# Mutations in a minibinder against an Amycolatopsis I36 peptidase inhibitor

The target is a family I36 peptidase inhibitor from Amycolatopsis.

Target sequence: MRKRAKAFLCAVLSAAGLAVAPGPASAAAAECSPNFDHICLWSDINYHNGYGAWASSVAKLPTALNGKVSSLKNFMPGAVIFYSVENYGGSYFCIDQDGVDGDLRNRYGDGITWNDRIRSFRYYPGGFCNPP

Starting binder sequence: QVRRVTLRARRNLAGRLSVFVGLRDDRGRRLGAALYRPRDGELVAYDVPDADYRPSPDDRRYAREQAARELRRVAA

The two are predicted to dock like this:
């Protein structure tokens, strides 16, 4: 189950001092960098507040971010697809390497905003959103 | 059988290089894709449309050599 434990540890420990938004957005922004392979998510727009970063796919976001993501940066070496349902289900959109979105309220799918809608994401090593 | 590769070198915002490798048969049909990174000296990721398809050791070696050469060309 989602407990446990080990799956939770992997997701939480992947790169971020996640757990708790440490405070100001500047601290969270300092942790997310193109010098590392990670996908960074925030619970508020403009890369503020609740923060998590990972180096692999996540089938279920932690409670602080599950259905709460408002901004993101993709510094993985490949595309990341974000899903509206846990376990890579539902509607989706793709962000290429080095792609960012500072305000998911401005991104739409199925006539509704992607703000507070993401529940899982899948990383595709070397992938492109529009393959060459 | 991998007979051709599509290569696209990509530099991220921090200047780190990687090579996308599209694996193709003799008709140009896509068999799969991989990522080559200079640190590993090897294909590190694999995306295969058909779950039963596995490139042979020779196919992997050919693709890896092409990717490494492309990376050196771009890095020079």
């Amino acid at each position: 189950m989602r407990k446990r434990a080990k799956a939770f540890l992997c997701a939480v420990l992947s790169a971020a001092g996640l757990a708790v938004a440490p405070g100001p957005a500047s601290a969270a922004a300092a942790e997310c960098s193109p010098n590392f392979d990670h996908i960074c998510l925030w619970s508020d727009i403009n890369y503020h507040n609740g923060y998590g970063a990972w180096a692999s796919s996540v089938a279920k976001l932690p409670t602080a971010l599950n259905g709460k993501v408002s901004s993101l940066k993709n510094f993985m070496p490949g595309a990341v697809i974000f899903y509206s349902v846990e376990n890579y289900g539902g509607s989706y959109f793709c962000i290429d390497q080095d792609g960012v979105d500072g305000d998911l309220r401005n991104r739409y799918g199925d006539g509704i905003t992607w703000n507070d809608r993401i529940r899982s994401f899948r990383y595709y090593p070397g992938g492109f959103c529009n393959p060459p | 059988q991998v007979r051709r590769v599509t290569l696209r070198a990509r530099r991220n915002l921090a200047g780190r290089l990687s090579v996308f490798v599209g694996l193709r048969d003799d008709r140009g049909r896509r068999l799969g894709a991989a990522l080559y990174r200079p640190r590993d000296g090897e294909l590190v990721a694999y995306d295969v449309p058909d779950a039963d398809y596995r490139p042979s050791p020779d196919d992997r070696r050919y693709a890896r050599e092409q990717a490494a050469r492309e990376l050196r060309r771009v890095a020079a």

All structures and binding effects described here come from computation, and none has been measured.

## 1. Binder position 38

With valine in place of Pro38, in the binder's third strand, predicted affinity increases greatly. The starting design cannot be placed reliably on the target, and the new valine makes no lasting contact itself, so the gain is probably indirect. Proline lacks a backbone NH and tends to disrupt strands, whereas valine favors them and may steady the fold. This variant becomes the parent, the design on which further mutations are made and against which they are compared.

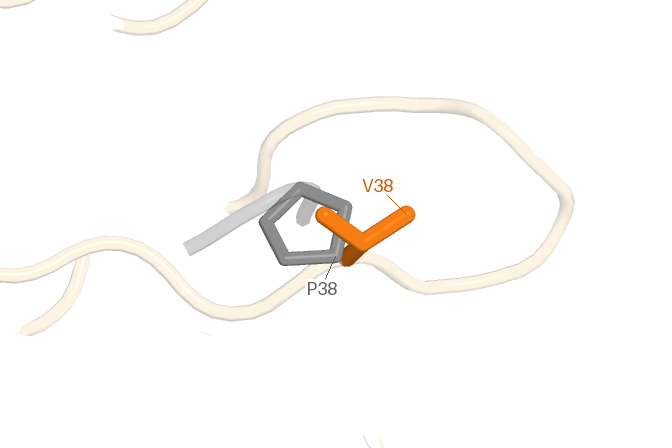
Valine in place of Pro38, with the old side chain gray, the new one orange and no target residue (blue in the close-ups) near enough to be drawn. Dashes in these pictures mark polar contacts in a single prediction; some don't hold up in repeat predictions, and the text doesn't count them.

## 2. Binder position 48

Tyrosine in place of Val48 gives a poorer predicted binder. The valine, in a loop, grazes the target's Pro125, while the tyrosine keeps no consistent contact with the target. A large aromatic ring may fit badly where a compact side chain just reaches the proline. The parent is kept.

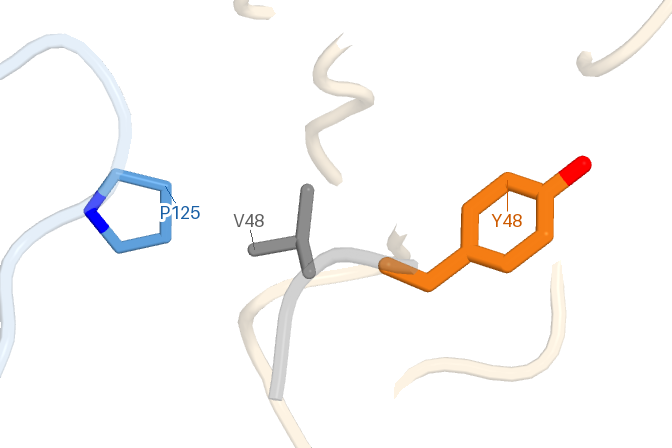
Tyrosine in place of Val48, shown with target Pro125.

## 3. Binder position 13

Tyrosine in place of Leu13 is predicted to diminish binding sharply. In the parent, this loop leucine rests against the target's Pro34 and Asp98, and its backbone forms a hydrogen bond with Asp98. The variant has no dependable placement on the target. Tyrosine could make the same backbone bond in principle, so its longer, more rigid side chain is the likelier problem. Leucine stays.

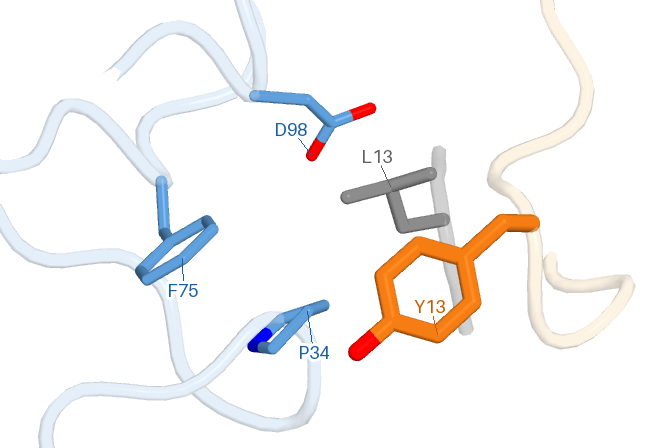
Tyrosine in place of Leu13, overlaid on the parent's pose, with target Pro34, Phe75 and Asp98.

## 4. Binder position 35

With glutamine in place of Leu35, the modelled interaction gets much weaker. The leucine extends from the third strand to lie against the target's Pro77 and Pro125, and without it the binder's position becomes uncertain. Proline rings offer nonpolar surface and donate no hydrogen bonds, so they probably make poor partners for glutamine's amide. The mutation is dropped.

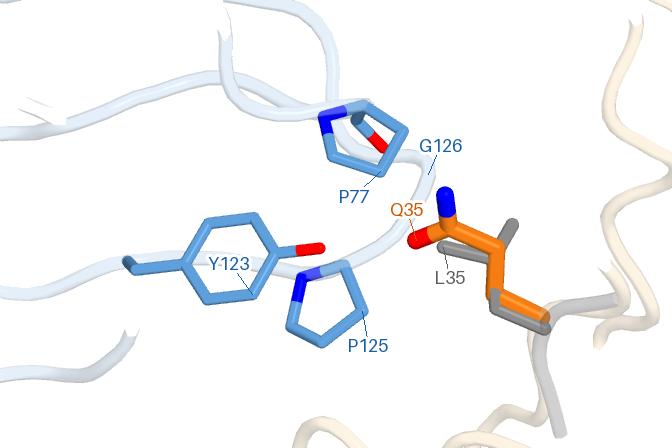
Glutamine in place of Leu35, overlaid on the parent's pose, with target Pro77, Tyr123, Pro125 and Gly126.

## 5. Binder position 20

The variant with leucine in place of Phe20 is predicted to bind far worse. The phenylalanine, in the second strand, only brushes the target's Pro125 and Gly126, and the leucine settles against Gly126 alone. So small a change in contacts does not explain so large a loss. The ring may help shape the binder's own sheet, and it is retained.

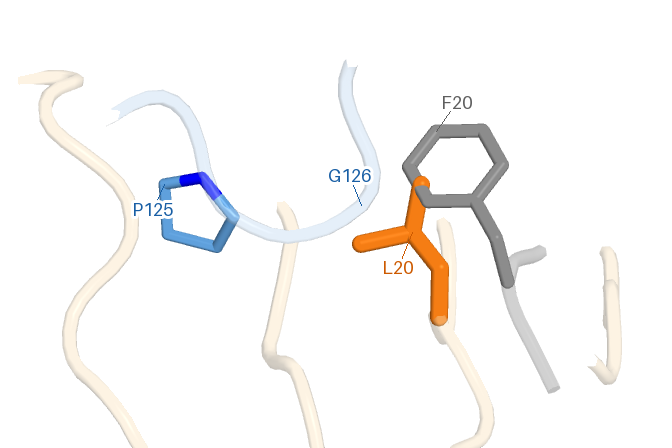
Leucine in place of Phe20, shown with target Pro125 and Gly126.

## 6. Binder position 20

Methionine in place of Phe20 makes a much poorer predicted binder. The light touch on the target's Pro125 and Gly126 gives way to a complex that cannot be modelled with confidence. Leucine and methionine are both hydrophobic, which suggests that this position needs the size or flat shape of the ring as well. The parent is unchanged.

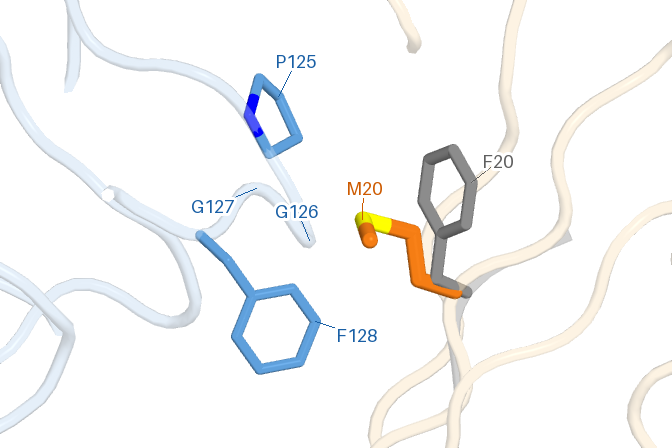
Methionine in place of Phe20, overlaid on the parent's pose, with target Pro125, Gly126, Gly127 and Phe128.

## 7. Binder position 46

Alanine in place of Tyr46 leaves predicted affinity about the same. From the fourth strand, the tyrosine forms a hydrogen bond with the target's Asp37 and leans on its Pro77, and alanine does neither. Meanwhile, the binder's Arg37 gains close contact with the target's Asp37, which may offset the loss. The tyrosine appears dispensable in this parent, but the mutation brings no gain and is not carried forward.

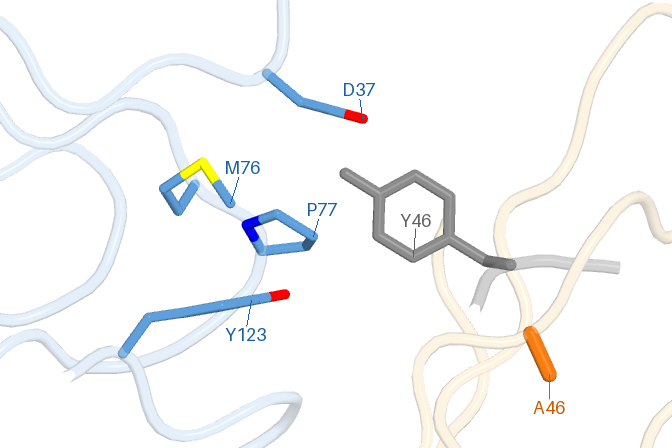
Alanine in place of Tyr46, shown with target Asp37, Met76, Pro77 and Tyr123.

## 8. Binder position 14

With aspartate in place of Ala14, predicted affinity decreases steeply. The loop alanine sits against the target's Pro34, whereas the variant finds no well-defined binding position. Aspartate adds both bulk and charge beside a nonpolar ring, and either could disturb a close fit. Alanine is kept.

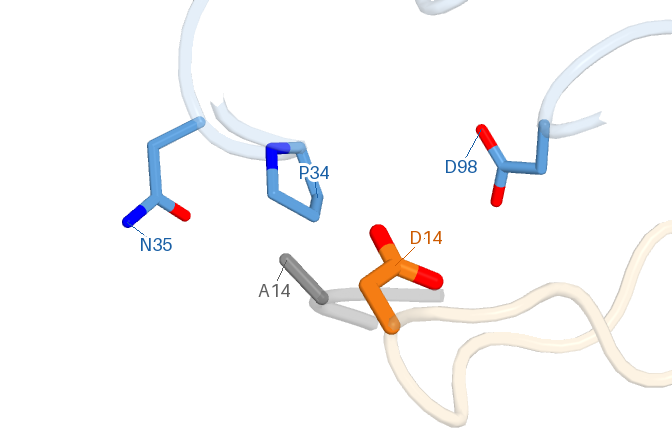
Aspartate in place of Ala14, shown with target Pro34, Asn35 and Asp98.

## 9. Binder position 48

Phenylalanine in place of Val48 is predicted to diminish binding greatly. Where the valine lightly meets the target's Pro125, the ring leaves the whole arrangement in doubt. Both aromatic replacements fare worse than valine, so bulk is a more plausible cause than tyrosine's hydroxyl. The contacts do not show why phenylalanine costs more. The parent stands.

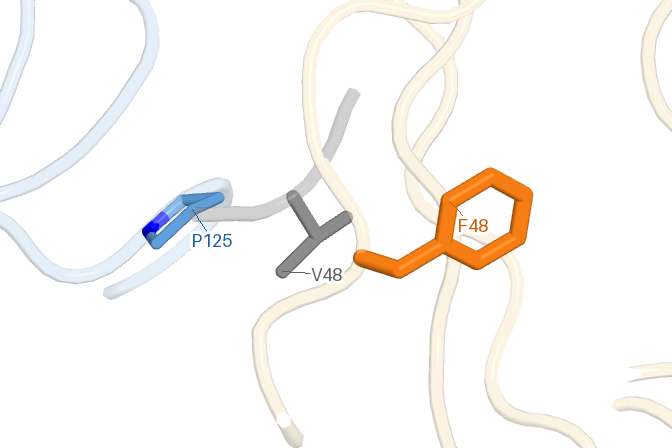
Phenylalanine in place of Val48, shown with target Pro125.

## 10. Binder position 14

The modelled interaction gets far weaker with isoleucine in place of Ala14. Alanine's methyl group fits against the target's Pro34, but the isoleucine variant cannot be positioned reliably. A charged and a hydrophobic replacement both cause large losses, which points to limited room or to a loop shape that needs a small residue. The mutation is discarded.

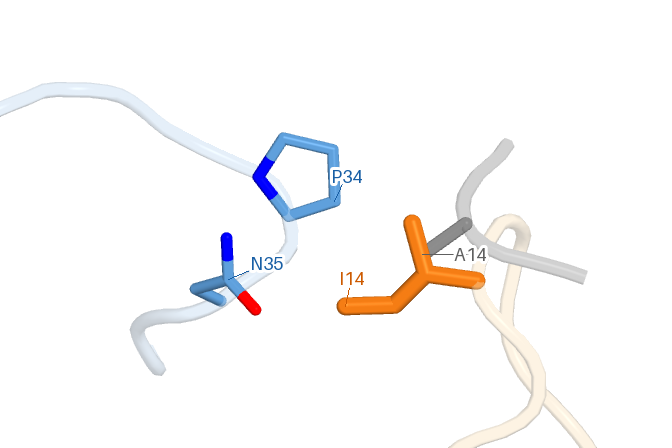
Isoleucine in place of Ala14, shown with target Pro34 and Asn35.

## 11. Binder position 16

With lysine in place of Arg16, the design is predicted to bind worse. This second-strand arginine forms hydrogen bonds with the backbone of the target's Pro34 and Asn35, lies along Asn35 and makes a salt bridge with Asp37. Lysine preserves all of this except the bond to Pro34. Arginine's broad guanidinium group can reach several acceptors at once, so charge alone seems an incomplete substitute. Arginine remains.

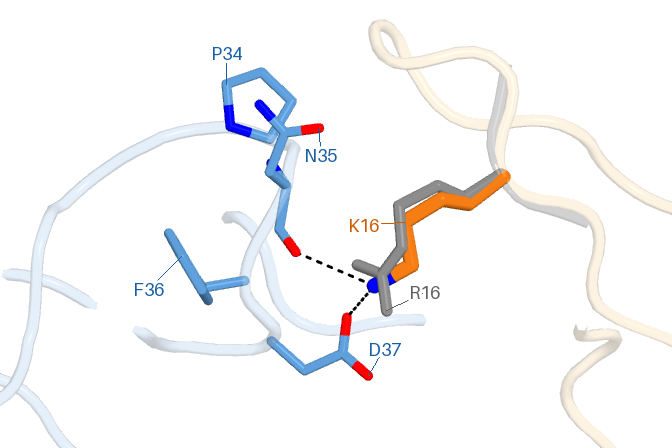
Lysine in place of Arg16, shown with target Pro34, Asn35, Phe36 and Asp37.

## 12. Binder position 10

Methionine in place of Arg10 yields a far poorer predicted binder. The arginine, in the first strand, lies against the target's Gln97 and Phe128 and donates a hydrogen bond to the backbone of Gly127. No trustworthy pose emerges for the variant. Methionine offers a long, flexible chain without the charged, hydrogen-bonding tip, which is probably what is missed. The parent is retained.

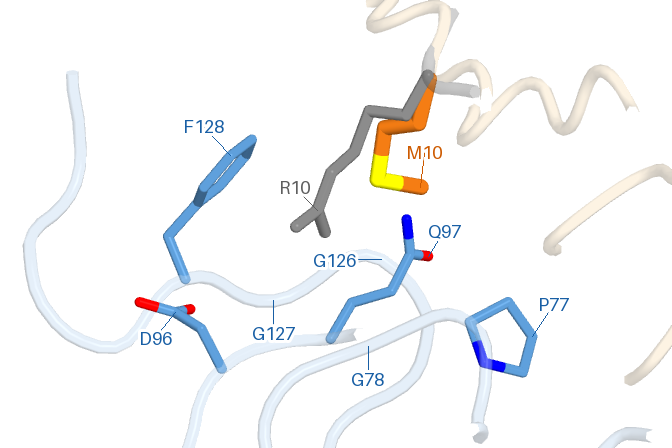
Methionine in place of Arg10, overlaid on the parent's pose, with nearby target residues including Gln97, Gly127 and Phe128.

## 13. Binder position 12

Predicted affinity decreases markedly with valine in place of Asn12. This first-strand asparagine forms a hydrogen bond with the backbone of the target's Pro34 and nestles against Gln97, linking two target loops. With valine, the binder's location is unresolved. A branched, nonpolar side chain cannot make such a bond and may also fit the space poorly. The mutation is set aside.

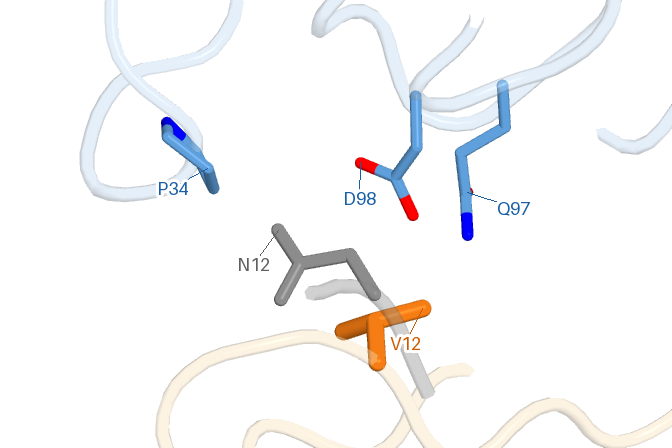
Valine in place of Asn12, overlaid on the parent's pose, with target Pro34, Gln97 and Asp98.

## 14. Binder position 12

The design with glutamine in place of Asn12 is predicted to bind much worse. Glutamine keeps the amide and adds a methylene group, yet no reliable complex forms in the model. Taken with the valine result, this suggests that bonding to the target's Pro34 while fitting beside Gln97 takes a polar group at just the right reach. Asparagine stays.

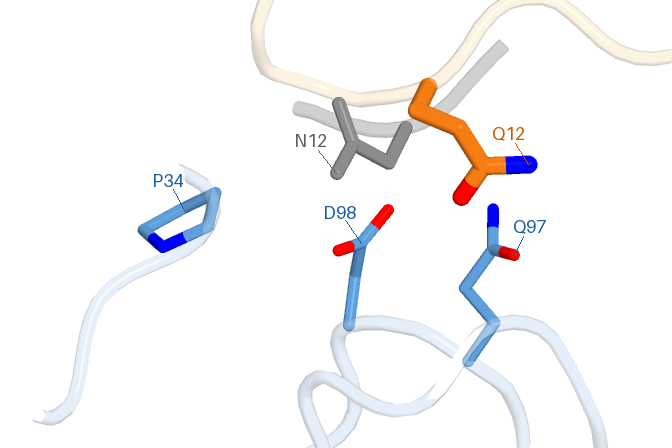
Glutamine in place of Asn12, overlaid on the parent's pose, with target Pro34, Gln97 and Asp98.

## 15. Binder position 50

Glutamate in place of Asp50 is predicted to diminish binding severely. The loop aspartate has only a marginal contact with the target's Arg122, and the variant's placement is uncertain despite its unchanged charge. That contact hardly accounts for the result. The shorter side chain may help hold the binder's loop in shape. The parent is kept.

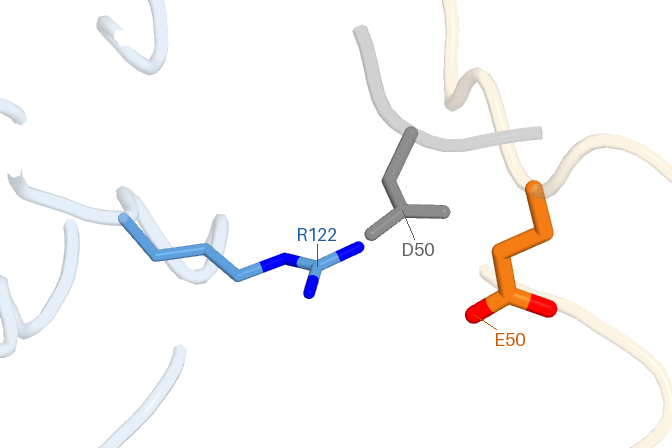
Glutamate in place of Asp50, overlaid on the parent's pose, with target Arg122.

## 16. Binder position 10

With leucine in place of Arg10, the modelled interaction gets much weaker. The parent's contacts with the target's Gln97, Gly127 and Phe128 give way to an ill-defined pose, as with methionine. Neither nonpolar side chain stands in for arginine, even beside an aromatic ring, so its charge or hydrogen bonding is probably needed. The mutation is not adopted.

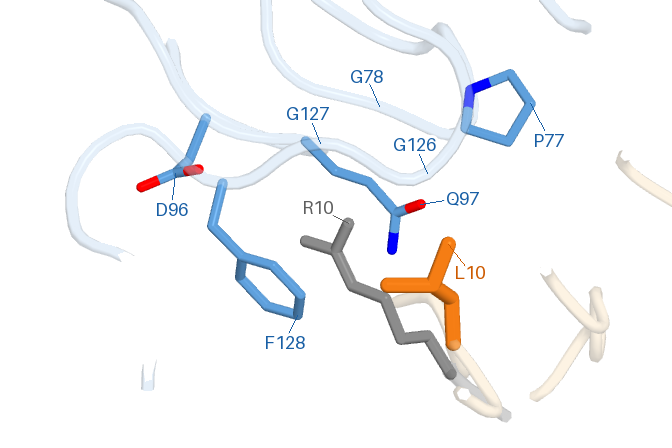
Leucine in place of Arg10, overlaid on the parent's pose, with nearby target residues including Gln97, Gly127 and Phe128.

## 17. Binder position 32

Arginine in place of Gly32, in the third strand, is predicted to boost binding. Neither residue touches the target consistently, but the binder's Tyr46 gains contacts with the target's Met76, Tyr123 and Pro125. Glycine is flexible and poorly suited to strands, so replacing it may firm up the sheet and seat the tyrosine more fully. This variant becomes the parent.

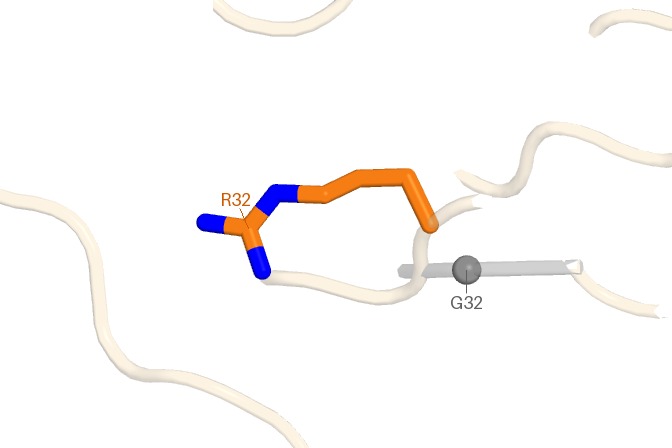
Arginine in place of Gly32, with no target residue near enough to be drawn.

## 18. Binder position 37

With methionine in place of the binder's Arg37, predicted affinity decreases sharply. This third-strand arginine makes a salt bridge with the target's Asp37 and rests on Pro77, and methionine keeps only the proline contact. The binder's Arg39 picks up a salt bridge with Asp37, but its Arg11 loses a backbone hydrogen bond to the target's Gln97, its Asn12 leaves Gln97, and its Tyr46 leaves Pro77. The original salt bridge therefore seems to help align the wider interface. The parent is retained.

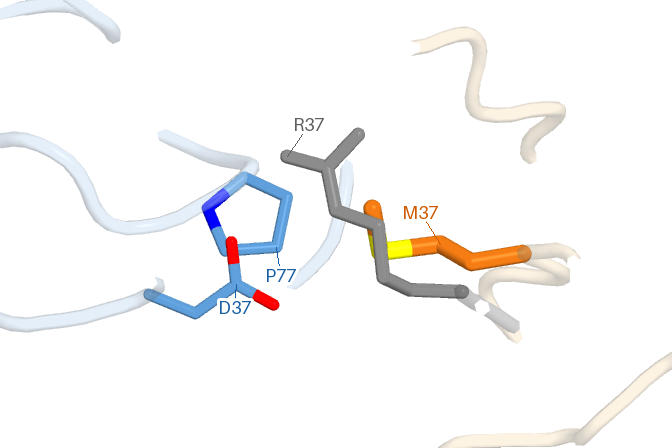
Methionine in place of binder Arg37, shown with target Asp37 and Pro77.

## The final design and what the target favors

The best design is the one from step 17, with valine in place of Pro38 and arginine in place of Gly32. It is predicted to bind far better than the starting design, and its interface is modelled with confidence.

Final binder sequence: QVRRVTLRARRNLAGRLSVFVGLRDDRGRRLRAALYRVRDGELVAYDVPDADYRPSPDDRRYAREQAARELRRVAA

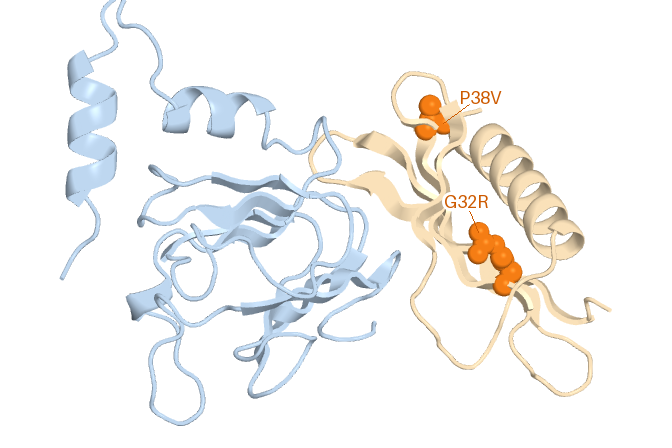
The final complex, with the target pale blue, the binder pale orange and the side chains that differ from the start as orange spheres.

The predictions favor a binder whose strands are well supported. Both retained mutations replace a residue ill suited to strands, proline or glycine, and neither new side chain holds a steady contact with the target.

On the polar side of the interface, they favor arginine at binder positions 16 and 37, both paired with the target's Asp37, and at position 10, against its Gln97 and Phe128. The short amide of the binder's Asn12 suits the backbone of the target's Pro34, with Leu13 and a small Ala14 fitting against that proline. The backbones of the binder's Arg11 and Leu13 add hydrogen bonds to the target's Gln97 and Asp98.

Around the target's Pro77 and Pro125, the predictions favor nonpolar side chains of moderate size, with leucine at binder position 35 and valine at 48. The binder's Pro49, which was not varied, extends the contact to the target's Arg122 and Tyr124. Binder Tyr46 covers a broad patch in the final design, although alanine is tolerated there in the earlier parent. Phe20 and Asp50 of the binder are also preferred over the replacements tried, despite making little contact.

The changes to avoid, by these predictions, are larger side chains at binder positions 13, 14 and 48, a polar amide at 35, and nonpolar replacements at 10, 12 and 37. Even conservative exchanges at 12, 16 and 50 lower predicted affinity, so this target appears to ask for the right length and shape as well as the right charge or polarity.